# Reading a nanobody interface: DSBA oxidoreductase

The target is DSBA oxidoreductase from Streptomyces.

Target sequence: MSDSPSAAPVVLDLWCDLECPDCHLALHDVRALRARYGDRLEVRLRHFPLEKHKHAYAAAQAAEEAAVQGQGWPYAEAVLARTDSVARGGEPVLLEVAAELGLDAEEFDTALIDGRHLLIVDADQAEGKAIGVTGTPTYVIGDERLDGGKSQDGLRERIEEIADRLLAERG

Starting nanobody, numbered sequentially rather than by an antibody scheme: QLQLVESGGGLVQAGGSLRLSCTASGSTVIMGWFRQGPGKEREFVAYINWDDGSTYYADSVKGRFTISRDNAKNTLYLQMNSLKSEDTAVYYCAAVYTLGNRPILVWGKGTRVTVSS

Backbone model:
Amino acid sequence: MSDSPSAAPVVLDLWCDLECPDCHLALHDVRALRARYGDRLEVRLRHFPLEKHKHAYAAAQAAEEAAVQGQGWPYAEAVLARTDSVARGGEPVLLEVAAELGLDAEEFDTALIDGRHLLIVDADQAEGKAIGVTGTPTYVIGDERLDGGKSQDGLRERIEEIADRLLAERG
Amino acid sequence: QLQLVESGGGLVQAGGSLRLSCTASGSTVIMGWFRQGPGKEREFVAYINWDDGSTYYADSVKGRFTISRDNAKNTLYLQMNSLKSEDTAVYYCAAVYTLGNRPILVWGKGTRVTVSS
């Protein structure tokens, strides 16, 4: 007896500024959610660089280049682990992370200069504003937007409630 | 997948004008132009947000180039005036559209502009 095909994963959008320390803290909940749901949950990085973070736009473009090279999340997580260094050092720190991950350095450096990822970062930011994102991190799952920039009791549990409901509805 | 078809490239004398077009096969969120000159890296030229029409230009083309759109035809234009030899390049249309709430970036094949003195 063959199994039915798996349902499409529930998508959790994490609207994120890669210079934001609260987005780094959000990775704890992301890891817990991935452990709980496995392939039934897809966490997507959505770019929302804040104007006050002068290197956030460059970091978003860098993460897109890393994603093209197959290491989008490892790159984003490594940058988030050193937001103070990115704030002080800018592009050199972004290049250091790329080198640590073994990314193609010449292509990566070119991508930070030629603007190839500018449109997708700006499209993300425009969509985020249109759906009411005003700060980072912000979670969107189903039709709910959840502010994660302040540590709030029950945030992960609320995400789990929504994910469980959506998974049941897709069955 | 969204398709982009550019047209309008060609040979033009310095000081002249040329208009590029790019038609998308469906709705987009943002569209823009990039270019790559001989021996140079690809660079941003201009983009337009599709919903509100706001525009953004590279400093090297401000005042000489105008980006515009025709929403009904899903067509992007680049009006290039006062052309200089350094504007010689392959011009690429680029667009972002959404598929399953995911933004996807696509590129056209490019159209060649040659500015002769």

Every structure and every change in binding described here is predicted by a computational model, not measured.

## 1. A95V

Q: What happens when the nanobody's A95 grows into a valine?

A: Predicted affinity falls sharply with A95V. The original alanine only grazes the target's L119, and with valine there the model cannot place the nanobody reliably. This framework position, just before the CDR3 loop, usually has little spare room. A branched side chain may crowd its neighbours, though the faint contact alone does not explain so large a loss. The starting nanobody remains the working design.

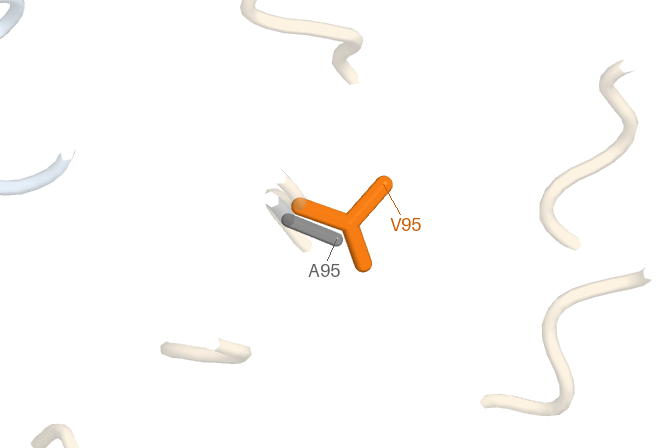
A95V laid onto the earlier design's pose, with the old side chain gray and the new one orange; target residues, blue in the close-ups, are too distant to appear here. Only one of the repeated predictions is pictured each time, with dashes for its possible hydrogen bonds; the description keeps to bonds found in a majority of the models.

## 2. R102D

Q: What does reversing a charge in CDR3 with R102D do?

A: R102D lowers predicted affinity. The nanobody's R102 forms a salt bridge with the target's E42 and rests against the target's R44, despite their shared positive charge. The aspartate variant has no dependable predicted pose. Aspartate could in principle pair with that target arginine, but it is much shorter than the residue it replaces, and probably gives up the packing while turning attraction to E42 into repulsion. The working design keeps R102.

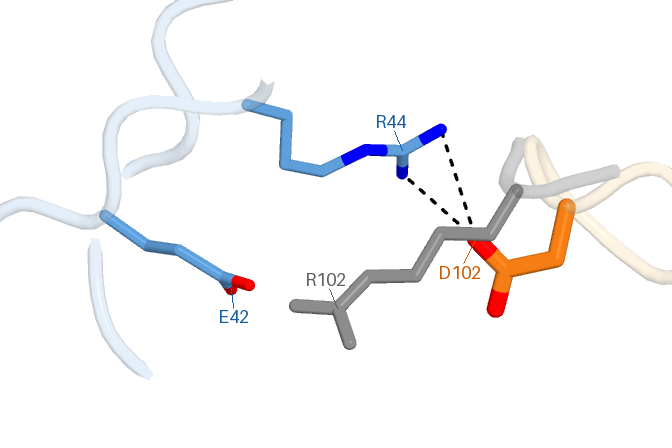
R102D beside target residues E42 and R44.

## 3. P103A

Q: How does the design respond to P103A, one step further along the loop?

A: Predicted affinity falls, so P103A is not kept. The nanobody's proline lies against the target's R46 and I120, whereas the alanine variant cannot be positioned with confidence. Alanine offers less surface than the proline ring and adds no polar group in exchange, which may account for the loss.

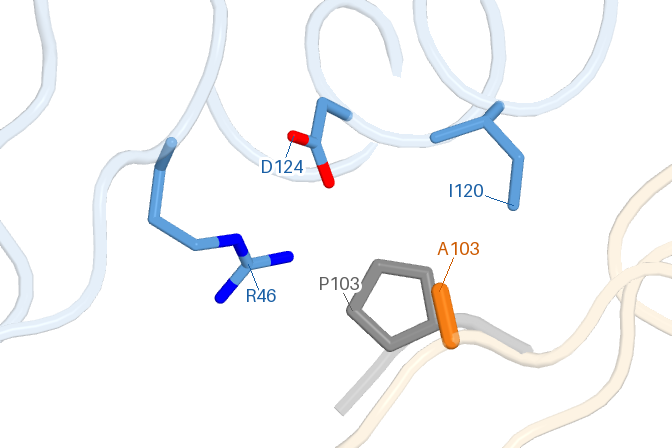
P103A with target residues R46, I120 and D124.

## 4. V29I

Q: What comes of V29I, a small enlargement in the nanobody's CDR1 loop?

A: V29I brings a fall in predicted affinity. The valine makes only glancing contact with the target's A123, and the binding arrangement becomes uncertain with isoleucine. The contacts offer no clear reason, although the extra bulk might shift the loop. The working design is unchanged.

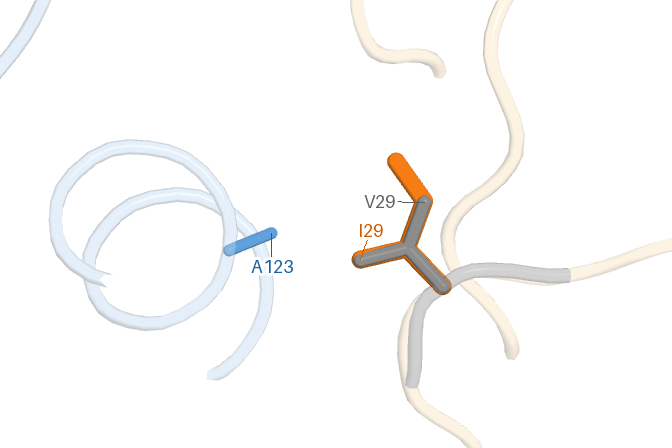
V29I near the target's A123.

## 5. A94F/P103H

Q: How do A94F in the framework and P103H in CDR3 fare together?

A: Predicted affinity falls steeply for A94F/P103H. Beforehand, the nanobody's A94 just brushes the target's L119, and its P103 sits against the target's R46 and I120. Afterwards, no trustworthy complex emerges. A phenyl ring could be hard to fit where a methyl group was, and histidine changes both the shape and the polarity of the loop. This variant cannot separate those effects, and neither mutation is carried forward from it.

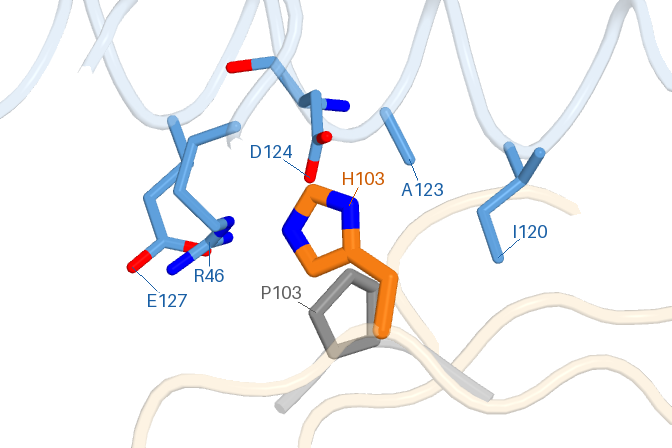
P103H from the A94F/P103H variant, laid onto the earlier design's pose, with target residues R46, I120, A123, D124 and E127.

## 6. I30D/V96M

Q: What if I30D/V96M replaces two of the nanobody's branched, nonpolar side chains?

A: The pair causes a large fall in predicted affinity and is set aside. The nanobody's I30 leans on the target's L119, while its V96 covers L119, I120 and A123 on the same target helix. The model finds no convincing placement for the variant. Aspartate would be costly to bury against this greasy surface, and methionine may be too long for the space valine fills. Either or both could be responsible.

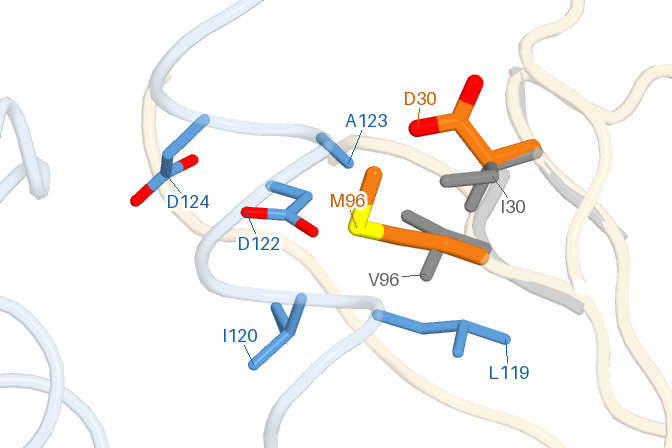
I30D/V96M laid onto the earlier design's pose, with target residues L119, I120, D122, A123 and D124.

## 7. N101P

Q: What is the effect of constraining the CDR3 backbone with N101P?

A: Predicted affinity stays about level. The backbone of the nanobody's N101 hydrogen bonds to the target's R44 and R46. Proline keeps the bond to R44 and adds packing against it, but loses the bond to R46.

Other contacts shift too. The nanobody's R102 trades its salt bridge with the target's E42 for one with E64, while its I30 and L105 gain contact with the target's A123 and I120, respectively. Gains and losses appear to cancel, and the working design stays as it is.

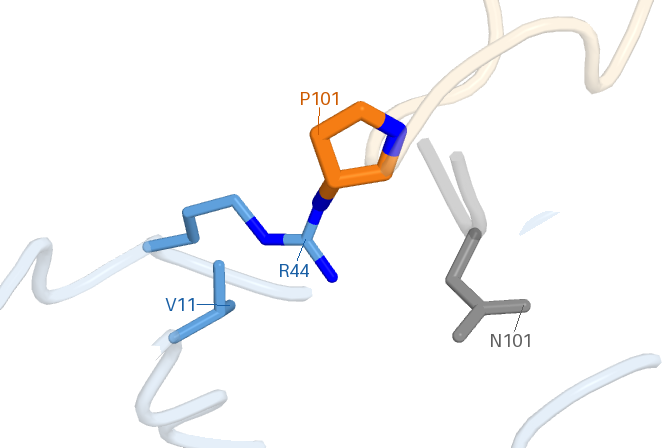
N101P with target residues V11 and R44.

## 8. Y47W

Q: How does exchanging one aromatic residue for another, Y47W, play out?

A: With Y47W, predicted affinity falls a long way. The nanobody's framework Y47 lies across the target's L118, L119 and D122, and also hydrogen bonds to D122. Tyrosine suits this mixed patch, offering a ring for the leucines and a hydroxyl for the carboxylate. Tryptophan leaves the pose unresolved, plausibly because it is bulkier and lacks that hydroxyl. Y47 stays.

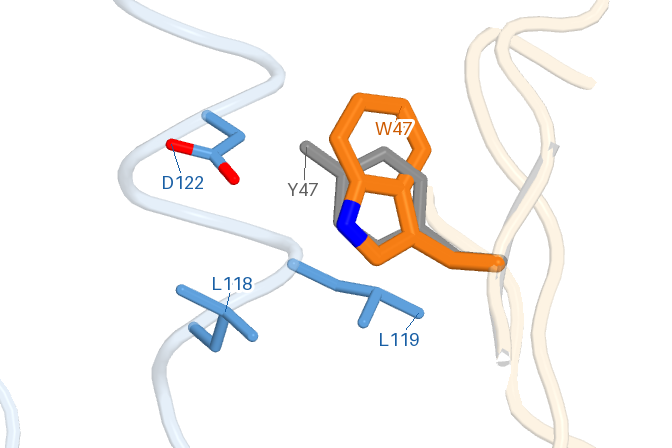
Y47W laid onto the earlier design's pose, with target residues L118, L119 and D122.

## 9. Y47W/P103R

Q: What happens when Y47W is combined with P103R?

A: Y47W/P103R sends predicted affinity far below that of the working design, which is retained. The variant removes both the tyrosine that meets the target's L118, L119 and D122 and the proline that meets its R46 and I120, and it yields no reliable pose. Since Y47W alone already causes a large fall, this says little about arginine at position 103, except that it does not make up the loss.

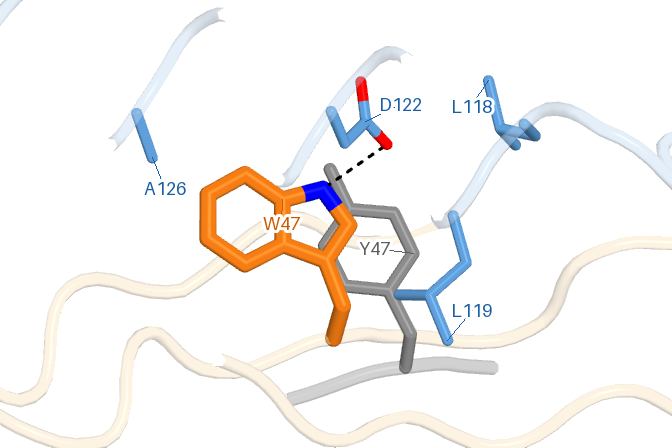
Y47W from the Y47W/P103R variant, with target residues L118, L119, D122 and A126.

## 10. G32V

Q: What does adding a side chain through G32V do?

A: Predicted affinity falls heavily, and G32V is dropped. The nanobody's G32 is only just in contact with the target's L119, and the valine variant has no well-defined binding position. Because the nanobody's I30, F34, Y47 and V96 all gather around that leucine, glycine may be useful for the room it leaves. Valine could fill space that the target needs.

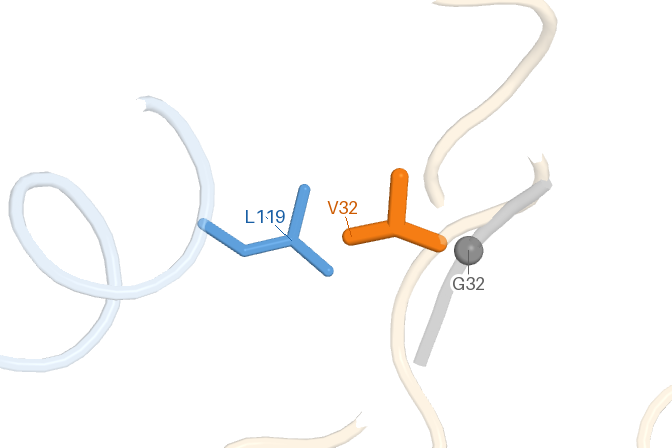
G32V laid onto the earlier design's pose, next to the target's L119.

## 11. L105Q

Q: What follows when L105Q puts a polar side chain near the end of CDR3?

A: Predicted affinity rises sharply, and the L105Q variant becomes the working design. Leucine rests against the target's L119, whereas glutamine hydrogen bonds to the target's backbone at R116 and I120. Here a target loop leads into a helix, a setting that often leaves backbone groups available for bonding. The glutamine amide probably satisfies such groups in a way that a hydrocarbon side chain cannot.

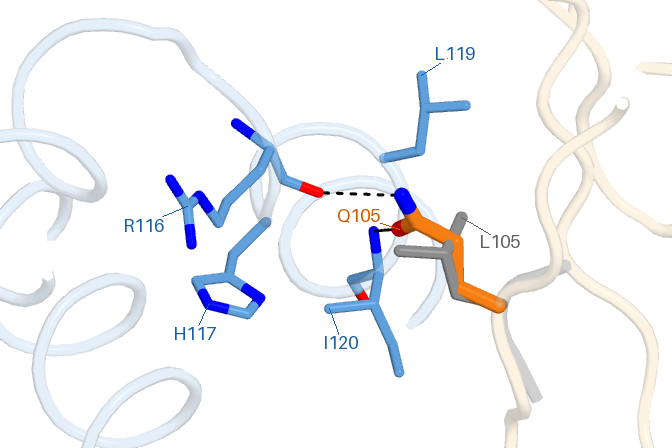
L105Q with target residues R116, H117, L119 and I120.

## 12. N101G

Q: With Q105 in place, what is the effect of N101G?

A: N101G raises predicted affinity and joins L105Q in the working design. Before the mutation, the backbone of the nanobody's N101 hydrogen bonds to the target's R44. Glycine merely skims the target's R44 and R46, so direct contacts do not explain the gain. One possibility is that glycine's wider range of backbone angles lets the loop settle with less strain.

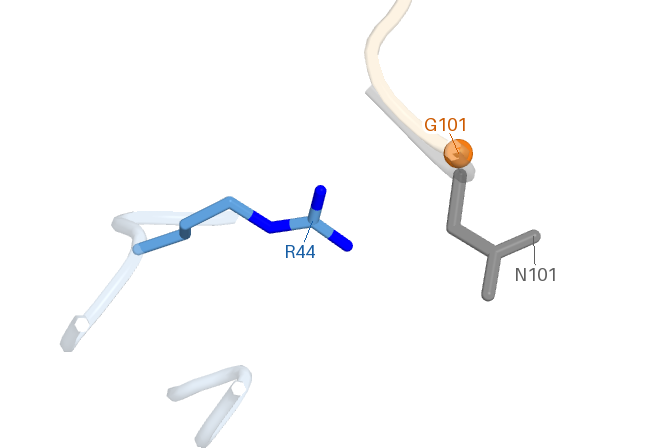
N101G beside the target's R44.

## 13. G101P

Q: How does proline compare with glycine at the same position, in G101P?

A: A large fall in predicted affinity follows G101P, so glycine stays. Proline presses against the target's R44, where glycine has only light contact with R44 and R46. The added packing may be outweighed by the backbone restriction that proline imposes.

In variant 7, proline roughly matches asparagine, but that comparison has a different baseline and leucine at nanobody position 105. Taken together, the results suggest that glycine permits a loop shape that neither alternative adopts as easily.

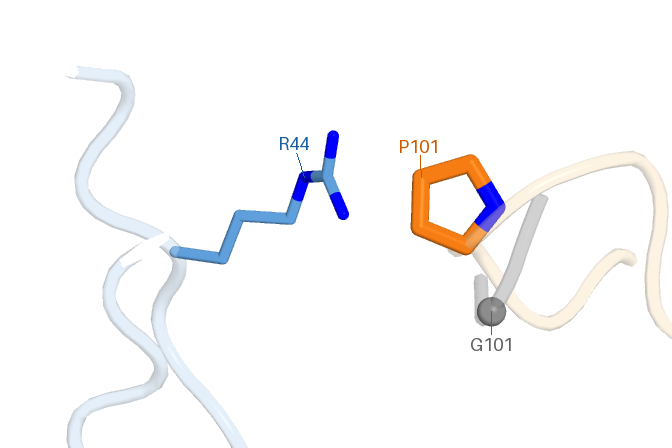
G101P beside the target's R44.

## 14. G100D

Q: What does a negative charge at the neighbouring position, G100D, change?

A: G100D leaves predicted affinity essentially unchanged. Glycine and aspartate both hydrogen bond to the target's R44 through their backbone, an interaction that needs no particular side chain. The nanobody's R102 also gains packing against R44, without a clear overall benefit. The working design still carries only N101G/L105Q.

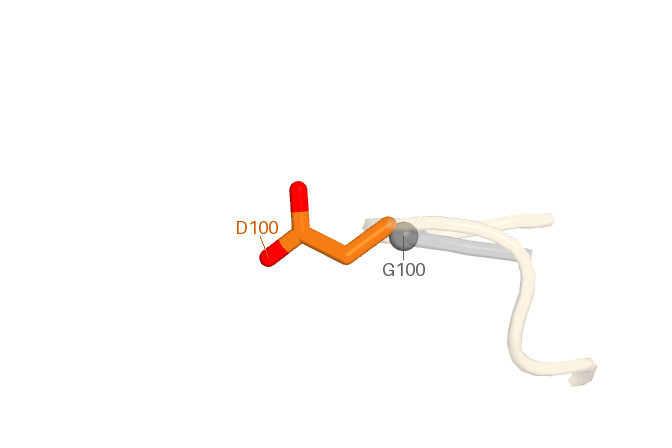
G100D, with no target residue near enough to be drawn.

## 15. G100D/P103H

Q: What happens when G100D and P103H are made together?

A: Predicted affinity rises with G100D/P103H, and both mutations enter the working design. The nanobody's D100 keeps the backbone hydrogen bond to the target's R44, and its R102 again gains packing there. At position 103, proline's contact with the target's I120 gives way to a histidine that lies against the target's A123, D124 and E127 and hydrogen bonds to D124 and E127.

Histidine's polar ring suits this acidic stretch of helix. Since G100D alone changes little, P103H is the likely source of the gain, though it may depend on D100 or the other loop mutations. Its appearance in variant 5, alongside A94F and in the starting loop, shows why a poor result for a pair need not rule out each member.

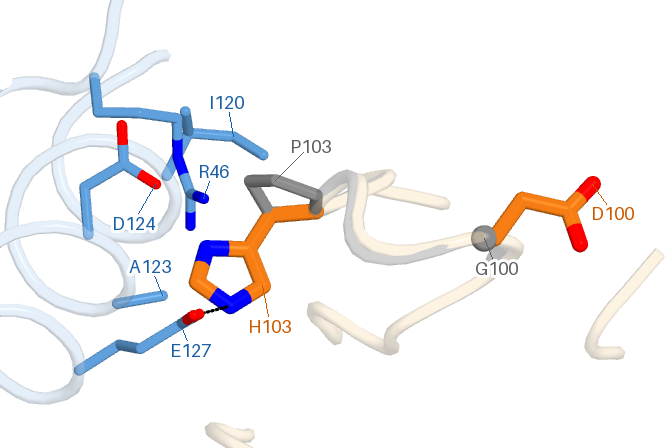
G100D/P103H with target residues R46, I120, A123, D124 and E127.

## What this target wants from a binder

The best design overall carries G100D/N101G/P103H/L105Q. Its predicted affinity is far above that of the starting nanobody, and its interface is modelled with confidence.

Final sequence: QLQLVESGGGLVQAGGSLRLSCTASGSTVIMGWFRQGPGKEREFVAYINWDDGSTYYADSVKGRFTISRDNAKNTLYLQMNSLKSEDTAVYYCAAVYTLDGRHIQVWGKGTRVTVSS

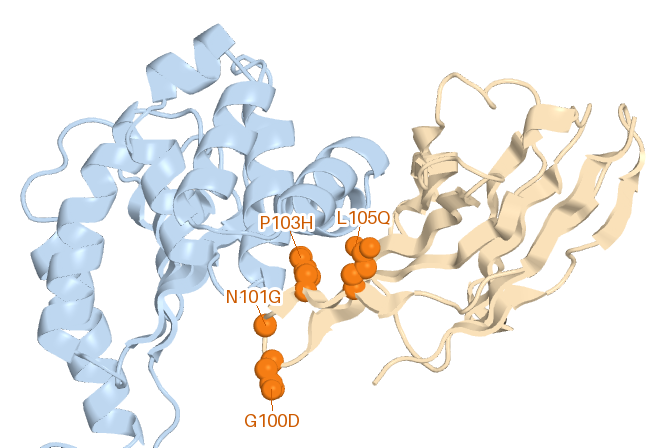
The whole final complex, with the target pale blue, the nanobody pale orange and the side chains that differ from the start as orange spheres.

The predictions favor a close-fitting nonpolar surface around the target's L118, L119, I120 and A123. The nanobody supplies it through I30, F34, F44, Y47 and V96, with W107 resting against the target's R116 nearby. Tyrosine is favored over tryptophan at position 47, where it also hydrogen bonds to the target's D122.

Around that core, they favor polar side chains with specific partners: the nanobody's Q105 for the target backbone at R116, its H103 for the target's D124 and E127, and its R102 for the target's E42. Glycine is the preferred residue among those tried at nanobody position 101, while position 100 binds through its backbone and accepts glycine or aspartate.

The changes to avoid in the nanobody, according to the predictions, are added bulk at V29, G32, Y47 and A95, a negative charge at 102 and alanine at 103. A94F, I30D, V96M and P103R appear only in unfavorable pairs, so they call for caution, but their individual effects remain unknown.